Reading the interface of a minibinder against YbeY

The binder covers a surface of the endoribonuclease YbeY, from Alphaproteobacteria, where helices meet beta strands. Aromatic and aliphatic side chains fill the middle of this surface, and acidic residues lie along its rim.

Target sequence: MKKTDPTLIEQAGDWKGALPNIQQLVEQSCEAVADHLQFSRCYTLAVVLADDPFIQQLNAQFRGKDAPTNVLSFPADDEEGAELGDIILSLDTLAREAQAEQKELAAHCIHLVVHGVLHLLGYDHMQDDEAEEMEALEVAILAQLGIASPYESDYV

Starting binder, 79 residues: SLPMRLLFKFLREVLDPEEMEEFLRIMFEDGDSEKALRFVLEQINSSKDFSREEKKRKVKEVLFVFRLINYLLKGRSFQ

This is the structural model for those sequences.
């Protein structure tokens, strides 16, 4: 039985050209989080597929940073409901980061969806110990999906 | 603003002109955003023009934009 129900909102960017299986990648990412954290019910969320111009406007409006970013998360104010909130992704930023770090775009996308879902669940990396906990969760979840740690080079 | 442009983009897909006038009255004349949201969701769910999957997507689009607008209103209430 599925424990997540992500809805894709195709706002901007040629996502299907870059990632023809984007629907399956998002579903797989969300289910991996749910499996690891042992969700007891089905939760819903929106995943907004966008680009740098779109996400930059939101980043400026809501974070005070007039620049693109890779992911933004807007948690729902619904403690007792099944709605987690919204994740917004920029294809442009994901592609640049994947190229710069010599990663497959699909693997980087999975990582950022996992990252966004953890933020919707209230995980944070404002302080060092919170960052270590969140990163450890990301590494463990990505390993279940066969994806190498995005943080491995930082320990050498 | 981008949240307002998105609002009207999504609403034009699901409301006819009379329903749009009623939405505007509830949202901006009455100032009742929760009632305005309920009104829009009722129109989506009762529509005969959308499949079940289309209704689900339209609901999430509207929820997304209303969430953005609520964040803007919270920020404005401190100014």
């Amino acid at each position: 039985m599925k424990k997540t129900d992500p809805t894709l909102i195709e706002q901007a960017g040629d996502w299907k050209g870059a990632l023809p299986n984007i629907q399956q990648l998002v579903e797989q990412s969300c289910e991996a989080v749910a499996d690891h954290l042992q969700f007891s019910r089905c939760y819903t969320l929106a995943v907004v597929l966008a680009d740098d111009p779109f996400i930059q406007q939101l980043n400026a409006q809501f974070r005070g940073k007039d620049a693109p970013t890779n992911v933004l998360s807007f948690p729902a104010d619904d403690e007792e409901g099944a709605e987690l909130g919204d994740i917004i992704l920029s294809l442009d930023t994901l592609a640049r980061e994947a190229q710069a770090e010599q990663k497959e775009l699909a693997a980087h996308c999975i990582h950022l969806v996992v990252h966004g879902v953890l933020h919707l669940l209230g995980y944070d990396h404002m302080q060092d110990d919170e960052a270590e906990e969140m990163e450890a969760l990301e590494v463990a979840i990505l390993a279940q999906l066969g994806i190498a740690s995005p943080y491995e080079s930082d320990y050498v | 603003s981008l949240p307002m442009r998105l609002l009207f983009k999504f609403l034009r897909e699901v409301l006819d002109p009379e329903e749009m006038e009623e939405f505007l009255r509830i949202m901006f004349e009455d100032g009742d955003s929760e009632k305005a949201l309920r009104f829009v969701l009722e129109q989506i769910n009762s529509s005969k023009d959308f499949s079940r999957e289309e209704k689900k997507r339209k609901v999430k689009e509207v929820l997304f934009v209303f969430r953005l607008i609520n964040y803007l209103l919270k920020g404005r209430s401190f100014q």

The binder meets this surface mainly with its first and fourth helices. All structures and changes in binding described here come from a computational model's assessment of predicted interfaces, not from measurement. Each variant is compared with the running best, initially the starting binder. Replacements always refer to binder positions.

The first variant combines E61A and F64M in the fourth helix. E61 rests against target I9, while F64 sits among target I9, V48, F54, D86 and I88. Predicted affinity decreases. A61 only grazes I9, and M64 keeps just the contact with D86. The smaller side chains probably leave a hydrophobic patch poorly covered.

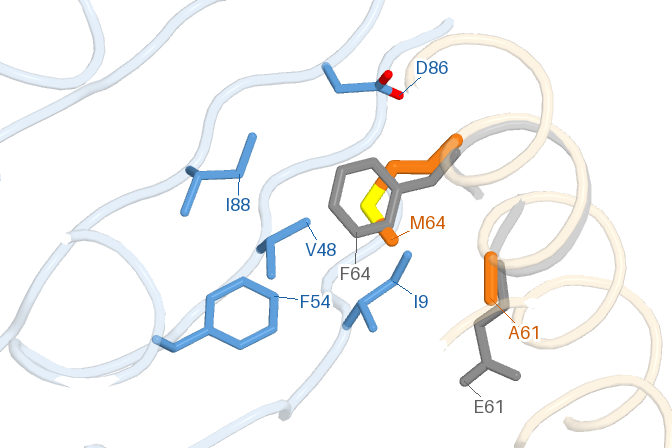
F64M and E61A near target I9, V48, F54, D86 and I88, with old side chains gray, new ones orange and target residues blue. These views use one predicted model apiece and draw its polar contacts as dashes; the text follows the consensus of the predictions, so the two can differ.

Next come K60R and L68R. K60 lies against target T7, hydrogen-bonds to T44 and forms a salt bridge with E83, while L68 nestles among target L58, F62 and F74. The variant is expected to be a much weaker binder, and the model cannot place it reliably. K60R preserves the charge, so burying arginine among the nonpolar neighbors of position 68 is the likelier problem.

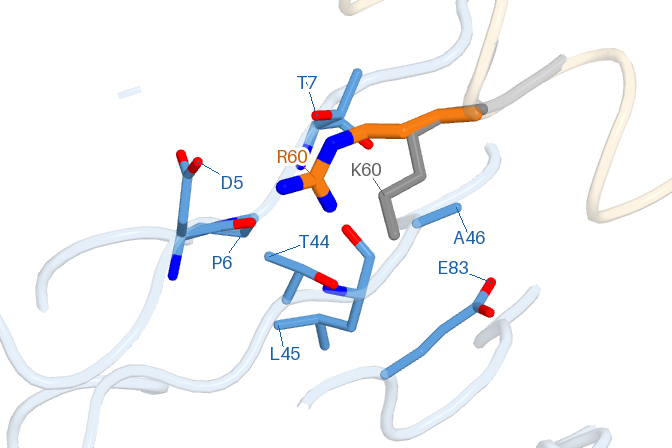
K60R near target T7, T44 and E83, with the variant laid onto the earlier pose.

L6A and F64R alter both binding helices. L6 touches target F54, which also borders the patch under F64. This pair is computed to be strongly unfavorable and yields no dependable complex. Alanine probably falls short of F54, and arginine brings charge against target V48 and I88.

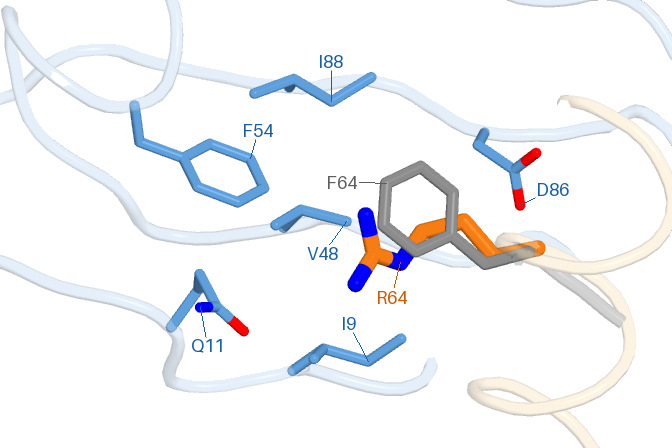
F64R near target V48, F54, D86 and I88, overlaid on the earlier pose.

Another variant pairs R57N with F64M. Binder R57 only brushes target T7 and L8, whereas F64 covers the patch around V48 and I88. Predicted affinity decreases sharply, and the binding geometry becomes uncertain. F64M did less harm alongside E61A, so R57 may matter more than its light contacts suggest.

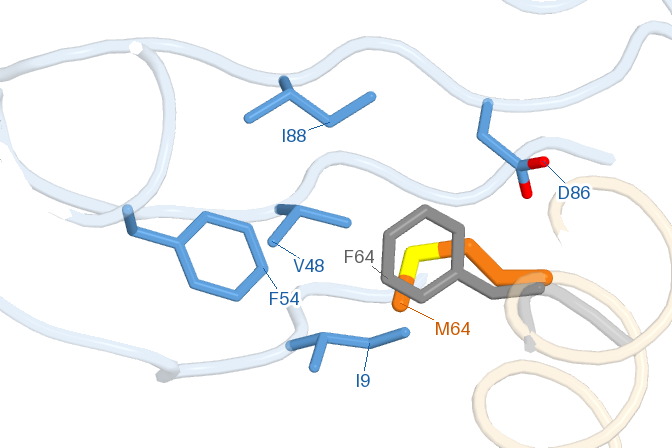
F64M near target I9, V48, F54 and I88, overlaid on the earlier pose.

R67F and L72T both fall in the fourth helix. R67 lies against target F74, A76 and D86 and forms salt bridges with E83 and D86. Binder L72 touches target Q61 and F62. The combination is predicted to be highly deleterious, with no trustworthy pose. Phenylalanine cannot pair with the acids, and threonine offers F62 less nonpolar surface, so either could be responsible.

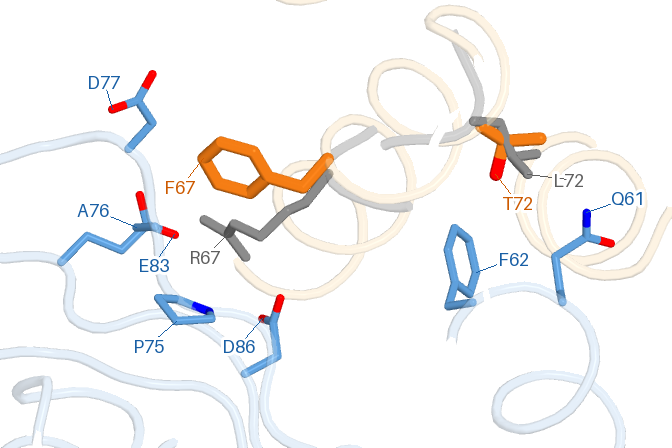
R67F and L72T near target Q61, F62, E83 and D86, overlaid on the earlier pose.

Now consider L2F with Y71F. L2, at the start of the first helix, touches target F54, Q57 and L58. Y71 rests on target F62 and F74 and hydrogen-bonds to the backbone of P75. This variant is predicted to bind better and becomes the running best. F2 keeps the leucine's neighbors, and F71 keeps its aromatic partners while giving up the hydrogen bond. Binder P3 gains target Q61, and binder R5 loses a hydrogen bond to Q57. Fuller nonpolar contact may outweigh those polar bonds, but neither replacement can be credited alone.

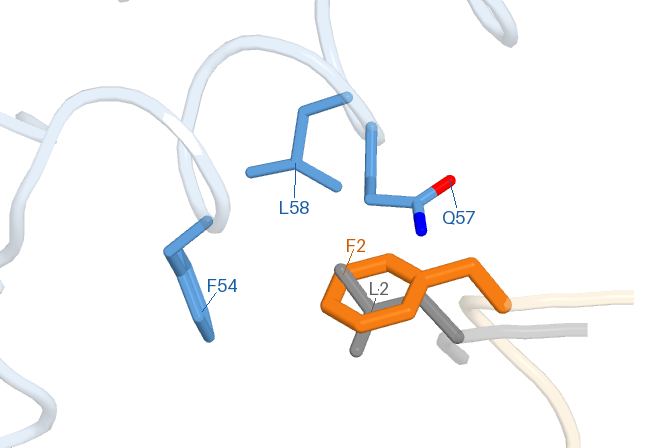
L2F beside target F54, Q57 and L58.

With F2 and F71 carried forward, K60N and E61D shorten adjacent side chains. K60 reaches target T7, T44 and E83, and E61 touches I9. A much weaker binder is expected, and its position on the target is unresolved. Asparagine cannot form the salt bridge, and aspartate has less hydrocarbon to lay against I9.

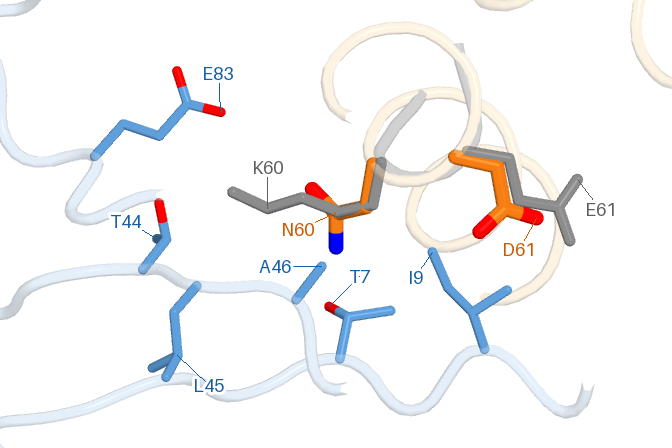
K60N and E61D near target T7, I9, T44 and E83, overlaid on the earlier pose.

P3I and F64P remove one proline and introduce another. P3 touches target Q61 and F62, and F64 now contacts V48, D86 and I88. Predicted affinity decreases steeply, leaving no credible pose. Proline at 64 both removes the ring and probably distorts the fourth helix, which may mask any effect of P3I.

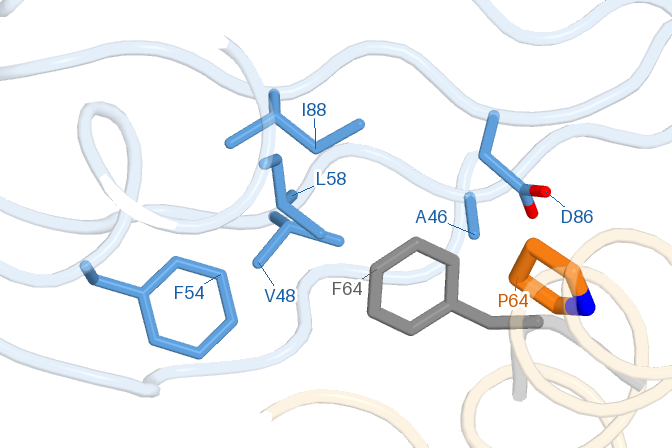
F64P near target V48, D86 and I88, overlaid on the earlier pose.

K60E and R67G replace the lysine that pairs with target E83 and the arginine that pairs with E83 and D86. Together they are computed to be very unfavorable, and the model settles on no clear arrangement. Glutamate probably repels E83, while glycine leaves the acids without a partner and may loosen the helix.

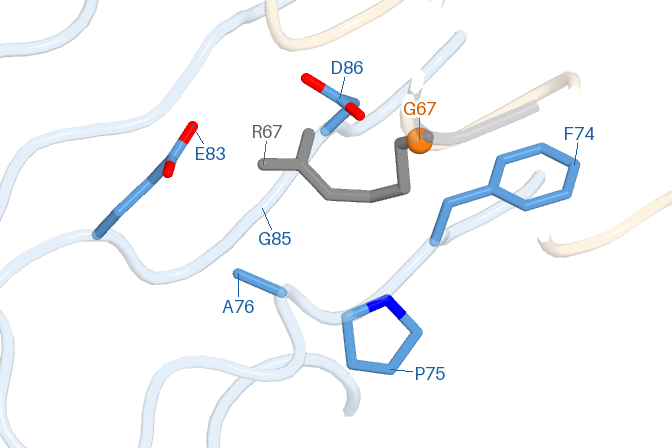
R67G near target F74, A76, E83 and D86, overlaid on the earlier pose.

The next variant carries F2M and R57N. F2 contacts target F54, Q57 and L58, and binder R57 now rests against target T7. It is predicted to bind far worse. M2 keeps the same neighbors, but N57 has no lasting contact. Binder K60 loses its salt bridge to E83, although F64 regains I9. R57N has now appeared in two large predicted losses, which makes it a suspect, though it is never tested alone.

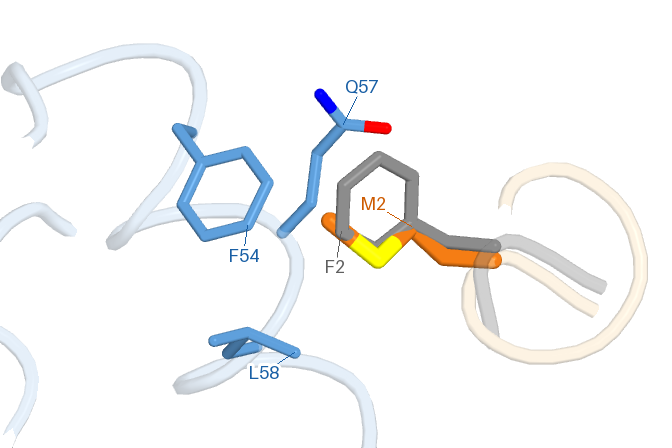
F2M beside target F54, Q57 and L58.

L6V and K60G change the leucine against target F54 and the lysine that reaches T7, T44 and E83. Predicted affinity decreases greatly. V6 hardly reaches F54, and G60 merely skims target I9, with all the lysine's interactions gone. Both positions seem to need more length than these residues provide.

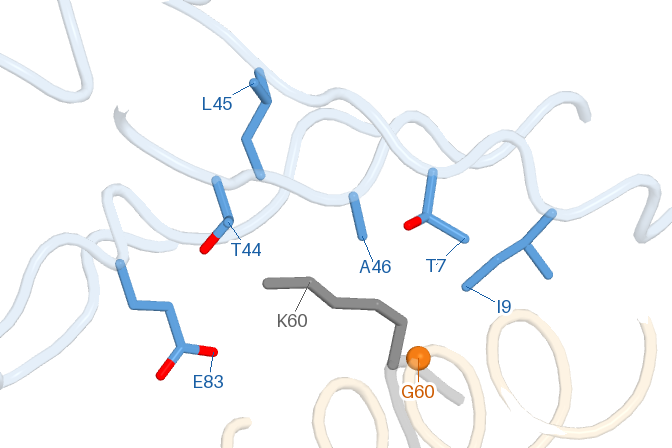
K60G near target T7, I9, T44 and E83.

In F64G with L72V, the binder exchanges the ring against target V48, D86 and I88 and the leucine against Q61 and F62. The result is expected to be a far weaker binder, with no convincing placement. Glycine probably leaves a cavity, and both new residues favor helices less than those they replace.

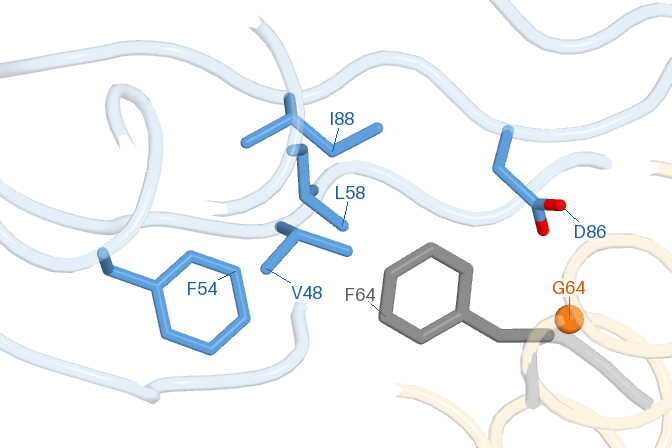
F64G near target V48, F54, D86 and I88, overlaid on the earlier pose.

F71R and L72A act at the end of the fourth helix, where F71 touches target F62 and F74 and binder L72 touches Q61 and F62. The pair is predicted to be deleterious. R71 still lies against both rings, while A72 retains F62 but loses Q61. Arginine's long chain may partly stand in for phenylalanine, yet the new pair probably covers this aromatic surface less well.

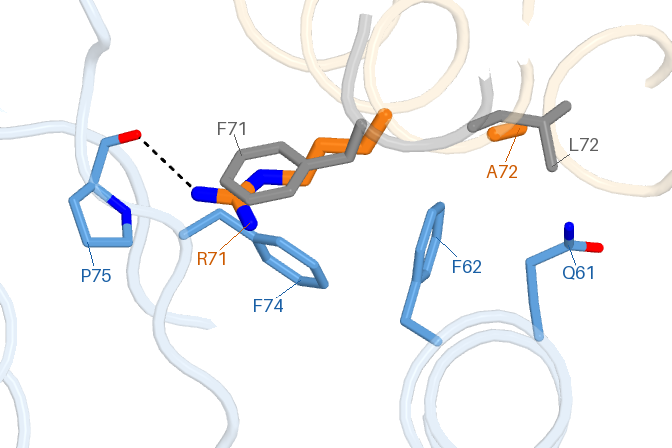
F71R and L72A beside target Q61, F62, F74 and P75.

R67Y comes with F78W. R67 pairs with target E83 and D86, and F78, in the binder's tail, contacts target F62, R63, L72, S73 and F74. Predicted affinity decreases drastically, and no reliable complex emerges. Like phenylalanine and glycine, tyrosine removes the positive charge at 67, although the bulky tryptophan may also crowd the tail.

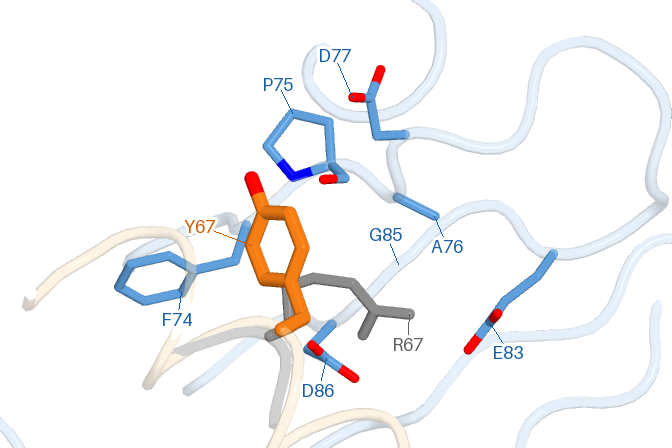
R67Y near target F74, E83 and D86, overlaid on the earlier pose.

D16S lies in a binder loop and V65G in the fourth helix, and neither original residue has a persistent target contact. The variant is computed to be favorable and takes over as the running best. The new residues make no persistent contact either, so the contacts do not explain the gain.

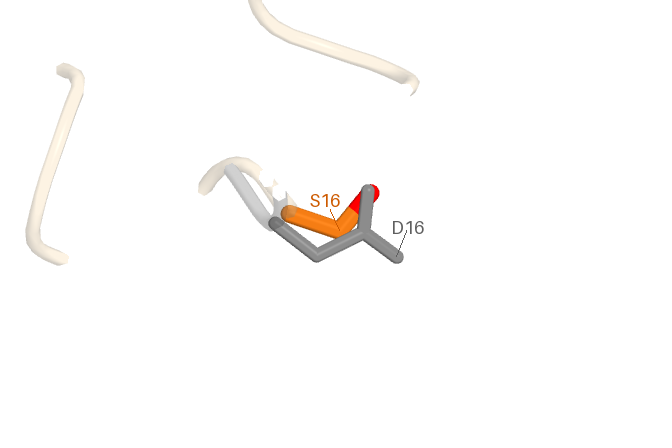
D16S, with no target residue close enough to be drawn.

On this background, which keeps S16 and G65, come R5T and Q79E. R5 only grazes target Q57, and terminal Q79 lightly touches target R63, S73, H119, D124 and M126. The pair is predicted to be neutral, so the running best stands. T5 makes no steady contact, E79 just brushes M126, and binder R67 gains target G85. The lost contacts were faint and probably contributed little.

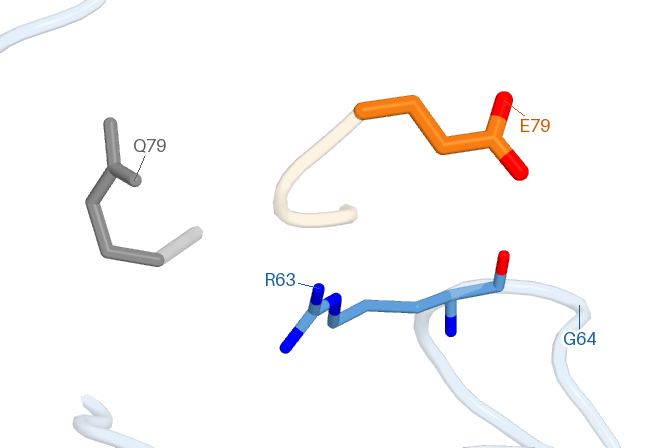
Q79E near target R63 and G64, with the old binder laid onto the new pose.

Another variant joins L72M and F78P. Binder L72 touches target Q61 and F62, and F78 now lies against target F62, R63 and F74. Predicted affinity increases, making this the running best. M72 keeps F62 but not Q61, and P78 retains the phenylalanine's partners. Binder R67 gains target G85, F71 gains P75, and S77 hydrogen-bonds to the backbone of target F62. Proline may hold the tail in a shape that fits, though its share cannot be separated from methionine's.

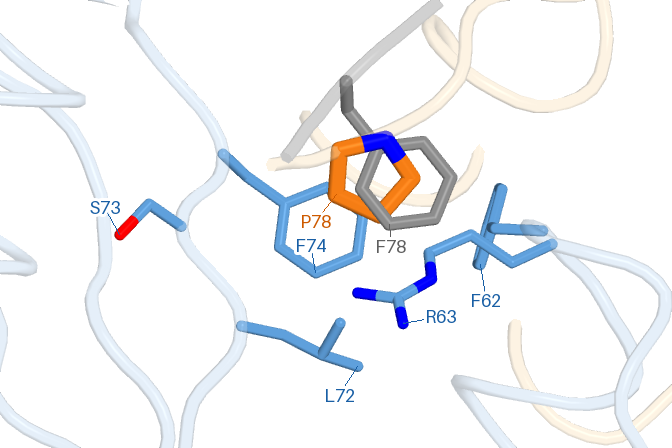
F78P beside target F62, R63, L72, S73 and F74.

That design is the best overall. It carries L2F, D16S, V65G, Y71F, L72M and F78P, and is predicted to bind far better than the start, with a confidently modelled interface.

Final binder: SFPMRLLFKFLREVLSPEEMEEFLRIMFEDGDSEKALRFVLEQINSSKDFSREEKKRKVKEVLFGFRLINFMLKGRSPQ

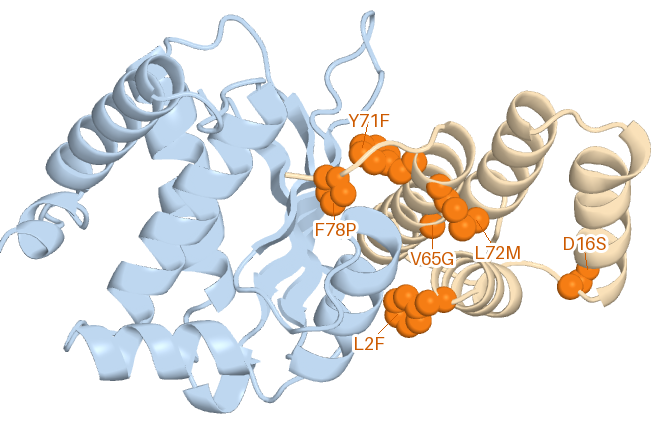
The final complex, with the target pale blue, the binder pale orange and side chains that differ from the start as orange spheres.

The predictions favor a nonpolar center with positive charge at its edge, although paired replacements leave each position's share uncertain. In the center, they favor phenylalanine at binder position 64 against target V48, F54 and I88, and leucine at 68 among L58, F62 and F74. Around these, F2 and L6 cover target F54, F71 and M72 cover F62, and a compact proline fits at 78. At the edge, they favor K60 and R67 facing target E83 and D86, with the long side chains of R57 and E61 reaching T7 and I9. The side chains at 5 and 79 appear tolerant, and the hydroxyl at 71 seems dispensable. The predictions argue against placing charge in the nonpolar center, shrinking the side chains at 6, 64 or 72, putting proline within the fourth helix, and removing the positive charges that face the acidic rim.